Substitutions in an antibody Fv modelled against a Vagococcus DNA replication protein

The starting design was an antibody Fv whose heavy chain (HC) and light chain (LC) sat against a largely helical patch of a DNA replication protein from Vagococcus. Nothing was measured in the laboratory; every structure and every effect described here was computed.

Target, possibly a single domain of the protein: MKRKELSIIETSVVCMIPRGKDKKIPLKEITKSIGIDERSIQSVISRLIMIHGIPICASRGINSDNGFYIPINEKERSEGLRSIKMQTVNMTERIQSVEAANLNTWNEGLIYNYQESLGV

Starting design: VH: QVQLKESGPGILQPSQTLSLTCSFSGFSKSPYDEGMSWIRQPSGKGLEWLAHIEDEDLTPYNPSLKSRLKISKDTSNNQVFLKITSVDTADTATYYCVQESFQYWGQGTSVTVSS VL: DIVLTQSPGSLAVSLGQRATISCRASESLNHGDNKLLHWYQQKPGQPPKLLIYRASNRASGIPDRFSGSGSRTDFTLTINPVEADDVATYYCQQVKLVPLTFGAGTKLEIK

Computed backbone of the complex, before any changes:
């Protein structure tokens, strides 16, 4: 399968993202350098991951030291994926709950606020 | 065959807005997948990258001119546009549109800002 | 911004000899194995023509007497042997980080 060439913006973004979790780059530093808003830069990062197969991870550091990095080993890759794996589980559970609901009876037997205070 | 062609006003006066159009044809796939740039060259001088467009919201600009530049596209008509507001004599140059690989360049359009 | 410094500003070379043009970057143009620098030839009244992409790869239709080398901050365009058709100005360009930037150019003449 032929690998797609990086665009000018994709090249500039990937070149700013460091190898190794300890050197991570904040999203705001990328947006300041490129001159494009945060939503657009996150879309470019998504394309770098999803289309180009580049293993970009995000992490939350101690004292809210957040940033992007490319993992250099399996430990860093696993750490970078932990949050998104948990989000995926939660999203799957949400889907399953909506699918399991009875559309005709979901509102039956609901206990509203103050019902317990009325002595039931 | 791939063709890029710039068009513009030729001559304009200081404080006016320079409007440039790049019309393209002959690509086997859309150049918007990889983007288009505007580059200018004053007579007898070097090359200056001005702006790039990939998608409607992915438009980096040269920071030295950013407040005066607007790049946009018309996908239906295979056109890319550049506007430069508040021109002065320093904006006198040949303006090129360039496909993202830098392999395909237009012939350039000459722009003179006369006092 | 990444500044590119070309040297010499001009040179004169006899037909059949080798021309060497240097481009020095203010910071590394490497990303992994990629060297994000292009070379162009420009003749009067014409747009620039891509000669070499990513430091060492000849563009389509470019004869093998044009070659590029270098890495990190120091890059070289070599024309060997020089022919009369090679009279032009040559530019380097970095494509690593926006804003994209060019060298000031090197004029090649036949002496």
């Amino acid at each position: 399968m032929k690998r797609k060439e990086l665009s000018i913006i994709e090249t500039s973004v990937v070149c700013m993202i460091p190898r190794g979790k300890d050197k991570k780059i904040p999203l705001k530093e990328i947006t300041k350098s490129i001159g494009i808003d945060e939503r657009s830069i996150q879309s470019v990062i998504s394309r770098l991951i999803m289309i180009h197969g580049i293993p970009i991870c995000a992490s939350r550091g101690i004292n809210s030291d957040n940033g992007f990095y490319i993992p250099i080993n399996e430990k860093e890759r696993s750490e970078g994926l932990r949050s998104i794996k948990m989000q995926t589980v939660n999203m799957t559970e949400r889907i399953q709950s909506v699918e399991a609901a009875n559309l005709n009876t979901w509102n039956e037997g609901l206990i509203y606020n103050y019902q317990e205070s009325l002595g039931v | 065959q791939v063709q890029l062609k710039e068009s513009g006003p030729g001559i304009l006066q200081p404080s006016q807005t320079l409007s440039l159009t790049c019309s393209f044809s002959g690509f086997s796939k859309s150049p918007y997948d990889e983007g288009m740039s505007w580059i200018r060259q004053p007579s007898g001088k070097g090359l200056e990258w001005l702006a790039h467009i990939e998608d409607e919201d992915l438009t980096p600009y040269n920071p030295s001119l950013k407040s005066r530049l607007k790049i946009s596209k018309d996908t239906s008509n295979n056109q890319v546009f550049l506007k430069i507001t508040s021109v002065d004599t320093a904006d006198t140059a040949t303006y090129y549109c360039v496909q993202e690989s830098f392999q395909y360049w237009g012939q350039g359009t000459s722009v003179t800002v006369s006092s | 911004d990444i500044v590119l410094t070309q040297s010499p500003g001009s040179l004169a070379v006899s037909l059949g000899q080798r021309a060497t043009i240097s481009c020095r970057a203010s910071e590394s143009l490497n990303h992994g194995d990629n060297k994000l620098l292009h070379w162009y030839q420009q003749k009067p009244g014409q747009p620039p023509k891509l000669l070499i992409y990513r430091a060492s790869n000849r563009a389509s239709g470019i004869p093998d007497r044009f070659s590029g080398s270098g890495s990190r901050t120091d890059f070289t365009l070599t024309i060997n042997p020089v022919e009369a058709d090679d009279v032009a100005t040559y530019y380097c360009q970095q494509v690593k980080l926006v804003p994209l930037t060019f060298g000031a150019g090197t004029k090649l003449e036949i002496k």

Numbering runs sequentially along each chain rather than by an antibody scheme. Binder positions carry HC or LC, and unprefixed residues belong to the target. CDR-H2 lay across I8, I9 and I36 and formed salt bridges with R47, CDR-H3 touched I8, and the LC loops covered I8, S12, V14 and C15. Each candidate was built from, and compared with, the best design so far, termed the baseline.

The first candidate combined HC T59L, HC E100D and LC K96W. The original residues grazed I36, grazed I8 and packed against C15, respectively. The predicted affinity was compromised, and the baseline stood. The model could not place this variant reliably, so its contacts could not identify the responsible substitution.

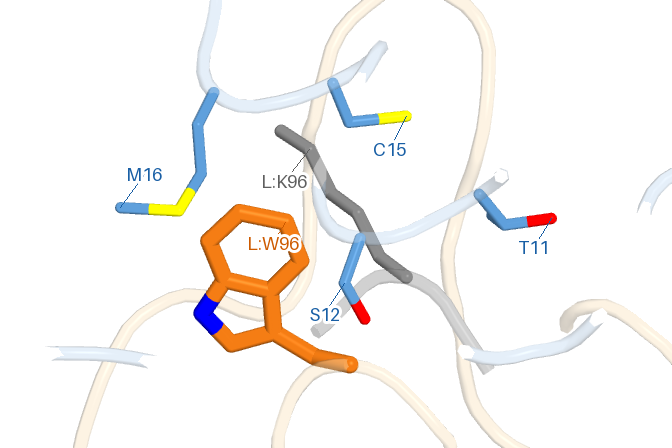
LC K96W beside T11, S12, C15 and M16, with old side chains in gray, new ones in orange and target residues in blue. In every panel, a dashed line is a polar contact in that particular model; the text follows the consensus of the predictions, so the two can differ.

The second candidate carried HC P60M, HC F102M and LC L97Y, replacing residues that rested on I9 and I36, on I8, and on S12, respectively. According to the structural model, the set decreased binding, and it was discarded. HC M60 added I8 to its contacts, but HC M102 only brushed I8 and LC Y97 only brushed C15. HC L58 also left I9 and V44. Looser packing probably outweighed new polar contacts with K4 and S43.

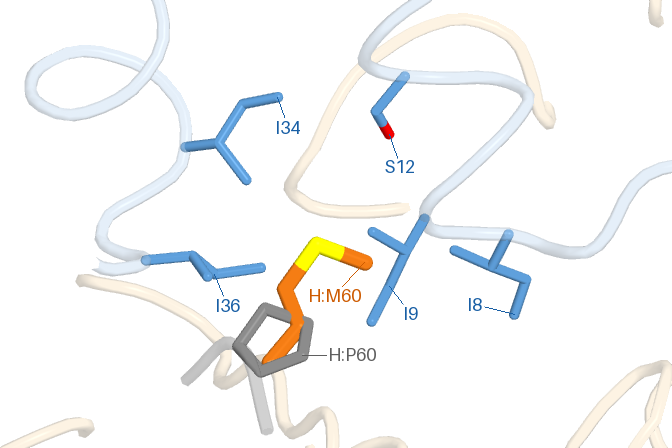
HC P60M with I8, I9, S12, I34 and I36.

Next, HC E54L was paired with LC K96Y, at the position contacting C15. HC E54, in CDR-H2, hydrogen-bonded to S7 and the backbone of I8 and I9, and formed a salt bridge with R47. Computed affinity fell sharply, leaving the baseline in place. No dependable pose emerged. Leucine cannot make the glutamate's polar contacts, a plausible cause, although the tyrosine may have contributed.

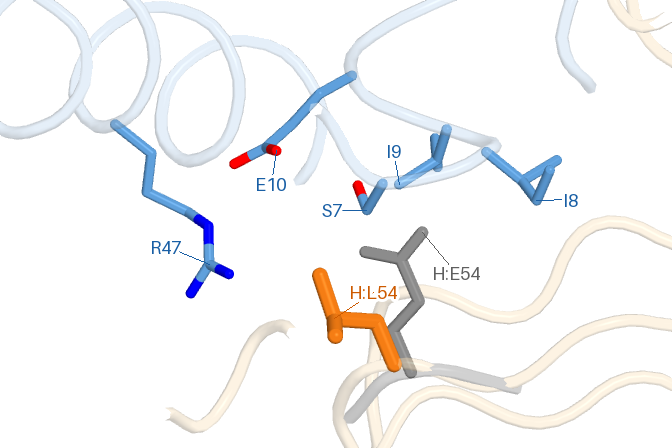
HC E54L with S7, I8, I9, E10 and R47.

The fourth candidate introduced HC Y32R in CDR-H1 and LC H31W in CDR-L1. The tyrosine had no consistent target contact, while the histidine packed on V14 and C15 and hydrogen-bonded to the V14 backbone. Predicted affinity improved, and the pair entered the baseline. LC W31 gave up the hydrogen bond but extended its packing to I54, whereas HC R32 made no lasting contact. The larger ring probably suited this nonpolar patch, though neither substitution was tested alone.

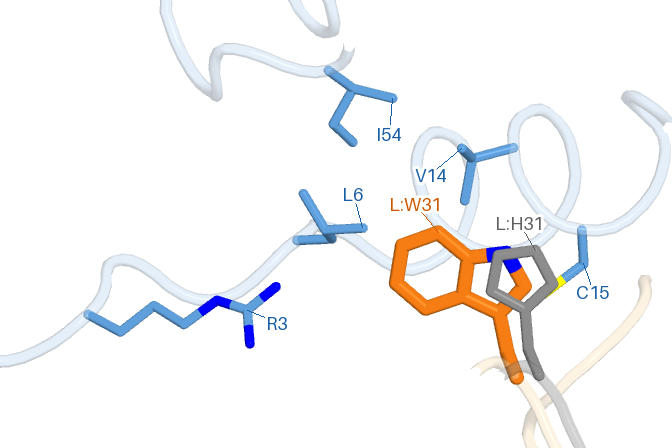
LC H31W with R3, L6, V14, C15 and I54.

HC P60V and LC L97D followed. The proline lay against I9 and I36, and the CDR-L3 leucine now against S12 and C15. The model indicated decreased binding, so the pair was not adopted. HC V60 kept both contacts, but LC D97 scarcely reached its partners and neighbouring LC V98 lost contact with I34. A short, charged side chain was probably a poor replacement for leucine packing.

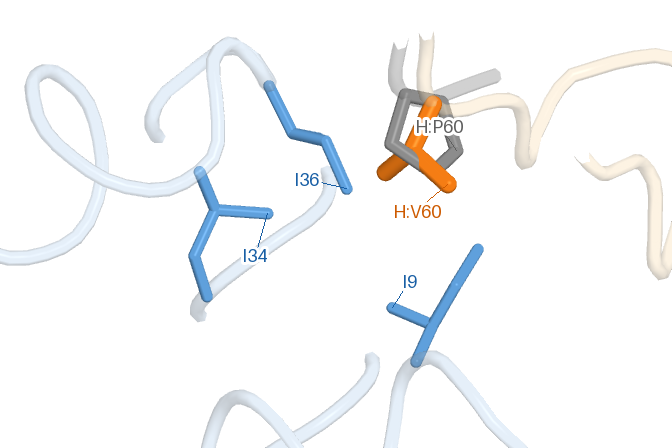
HC P60V with I9, I34 and I36.

The sixth candidate joined HC E54F to LC V98S. In this baseline the glutamate retained its hydrogen bonds to S7, I8 and I9 but not the salt bridge. The valine packed on S12 and I34 and bonded to S12 through its backbone. Computed affinity dropped steeply, and the baseline was kept. The complex had no reliable arrangement, possibly because phenylalanine cannot accept the glutamate's hydrogen bonds and serine offers little packing surface.

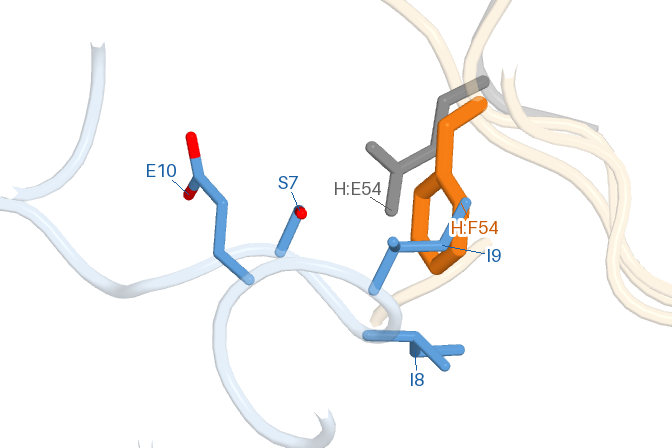
HC E54F, laid onto the earlier design's pose, with S7, I8, I9 and E10.

The same two residues, facing S7 to I9 and S12 and I34, were then changed by HC E54Y and LC V98Y. Predicted affinity was severely compromised, and neither was retained. Again the pose was uncertain. A hydroxyl on a bulky ring seemed no substitute for a carboxylate, although crowding by LC Y98 was also possible.

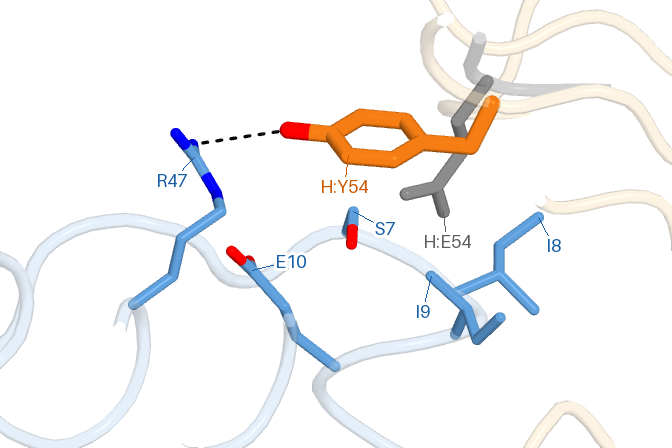
HC E54Y with S7, I8, I9, E10 and R47.

The eighth candidate changed that hydrogen-bonding glutamate alone, through HC E54V. According to the model, binding decreased greatly, and the baseline stood. This single substitution was enough to leave the pose unresolved. Backbone NH groups at the start of a helix lack partners within it, and the carboxylate probably supplied one at I8 and I9, as valine could not.

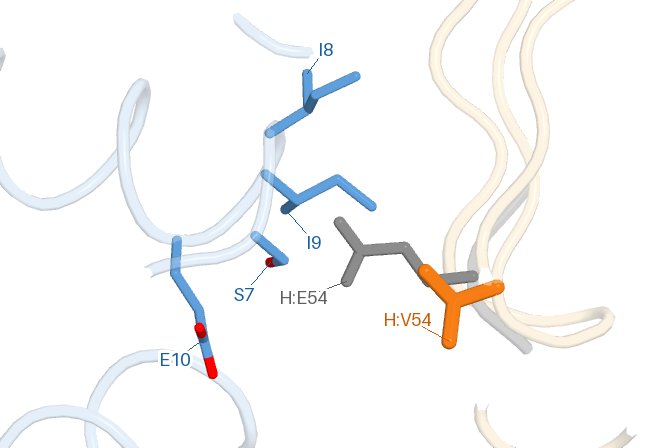
HC E54V with S7, I8, I9 and E10.

HC H52M, HC E54I and LC K96M came next, replacing the histidine packed on I8 and I9, the glutamate bonded beside it, and the lysine on C15. Computed affinity was far lower, and the set was dropped. No credible pose was found. Loss of the carboxylate could account for this, so little could be concluded about either methionine.

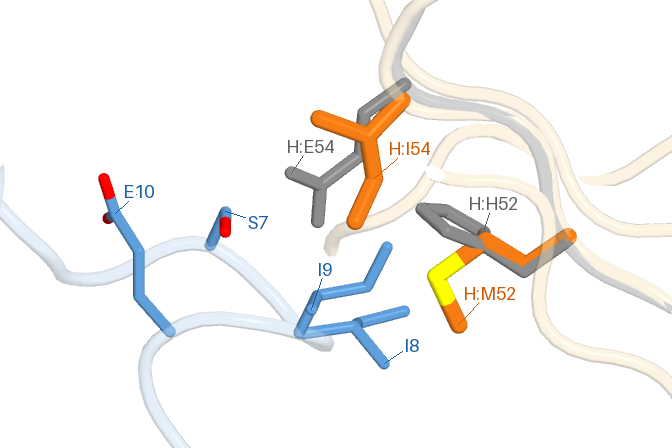
HC E54I and HC H52M, laid onto the earlier design's pose, with S7, I8, I9 and E10.

The tenth candidate carried only HC P60V, at the CDR-H2 position facing I9 and I36. Predicted affinity improved, and the valine joined the baseline. HC V60 packed on I9 but no longer on I36, while HC E54 gained packing against S7. These small shifts did not clearly explain the gain, though removing proline may have let the loop settle. The result also implicated LC L97D in the fifth candidate's decline.

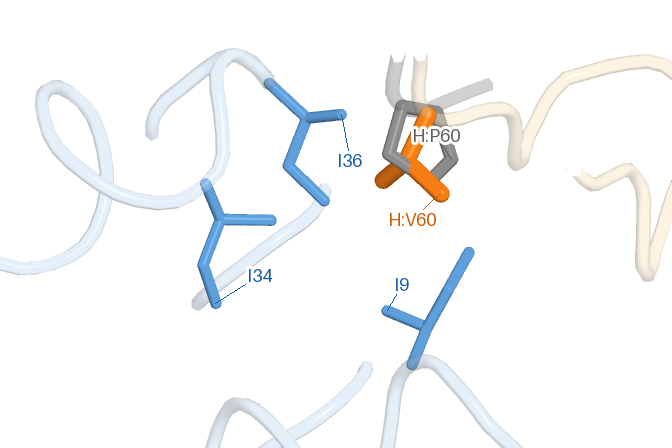
HC P60V with I9, I34 and I36.

LC V98S was then examined alone, replacing the valine that packed on S12 and I34 and made a backbone bond to S12. The model showed decreased binding, and valine was kept. Serine preserved the bond but lost both packing contacts, for which new CDR-H2 contacts with I34 and I36 apparently did not compensate. The nonpolar side chain therefore seemed to matter in its own right.

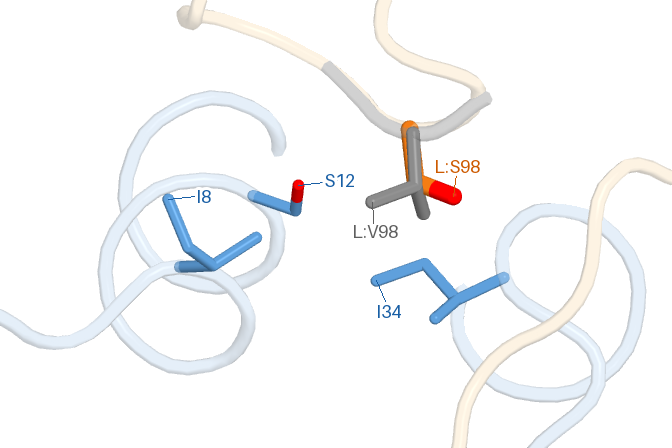
LC V98S with I8, S12 and I34.

The twelfth candidate combined HC G35N, HC E56D and HC T59A. The glycine and glutamate had no persistent target contact, and the threonine only skimmed I9 and I36. Computed affinity rose, and all three were carried forward. HC D56 formed a salt bridge with R47, HC N35 grazed S7, and HC A59 remained peripheral. HC R32 now paired with E10 and bonded to the E5 backbone, although it also approached the like-charged R47. The new charge pairs probably outweighed some lost packing on S7, I9 and V44, but no single substitution could be credited.

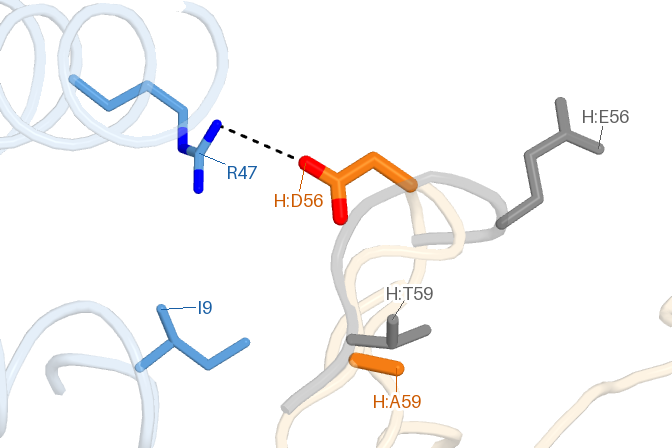
HC T59A and HC E56D with I9 and R47.

HC S37R then altered a serine in light contact with I8. Predicted affinity was heavily compromised, and the serine stayed. The arginine also only grazed I8, while HC E100 lost its packing there and HC E54 regained the R47 salt bridge. The contacts explained little of so large a decline; a long, charged side chain may have fitted poorly among the surrounding loops.

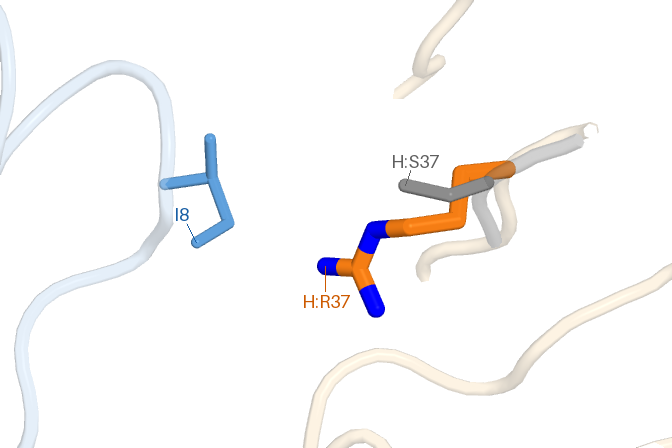
HC S37R with I8.

LC L97M and LC L100F replaced CDR-L3 leucines that packed on S12 and I8, respectively. According to the model, binding decreased substantially, and the baseline was unchanged. LC F100 still contacted I8, but LC M97 hardly met S12, and LC V98 lost both its packing and its backbone bond there. One or both substitutions probably shifted the loop away from S12.

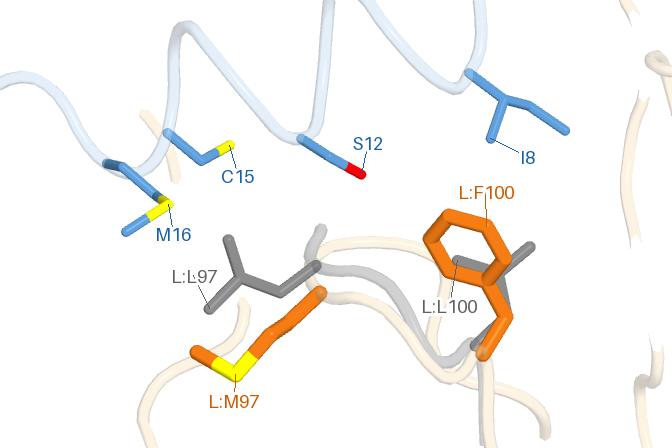
LC L97M and LC L100F with I8, S12, C15 and M16.

The best design overall was the twelfth candidate, carrying HC Y32R, HC G35N, HC E56D, HC T59A, HC P60V and LC H31W. Its predicted binding was far better than that of the starting design, although the interface was modelled with only moderate confidence.

Final design: VH: QVQLKESGPGILQPSQTLSLTCSFSGFSKSPRDENMSWIRQPSGKGLEWLAHIEDDDLAVYNPSLKSRLKISKDTSNNQVFLKITSVDTADTATYYCVQESFQYWGQGTSVTVSS VL: DIVLTQSPGSLAVSLGQRATISCRASESLNWGDNKLLHWYQQKPGQPPKLLIYRASNRASGIPDRFSGSGSRTDFTLTINPVEADDVATYYCQQVKLVPLTFGAGTKLEIK

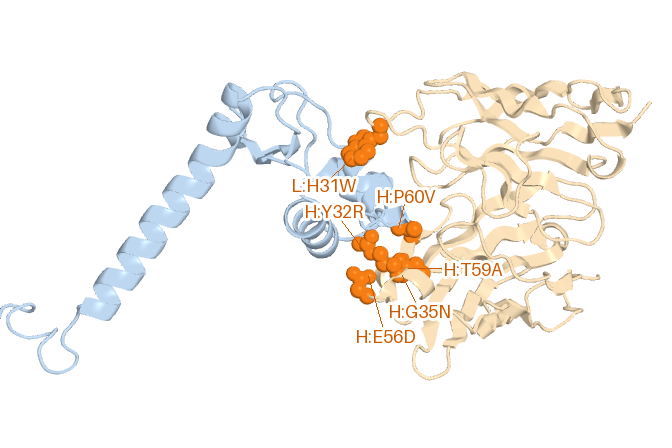
The whole final complex, with the target in pale blue, the binder in pale orange and side chains that differ from the start as orange spheres.

Most clearly, the predictions favoured a carboxylate at HC E54, bonded to S7 and the backbone of I8 and I9. Around it, they favoured close packing on I8 by HC H52, HC E100, HC F102 and LC L100, and aliphatic side chains on I9 and I36, as HC L58 and HC V60 provided. At S12 they favoured nonpolar LC L97 and LC V98, with the latter's backbone bond intact. With less certainty, since these arrived in combinations, they favoured a large aromatic at LC W31 over L6, V14, C15 and I54, and complementary charges at HC D56 for R47 and HC R32 for E10. They argued against nonpolar or aromatic replacements for HC E54, arginine in place of HC S37, and small polar or acidic residues where CDR-L3 packed on S12.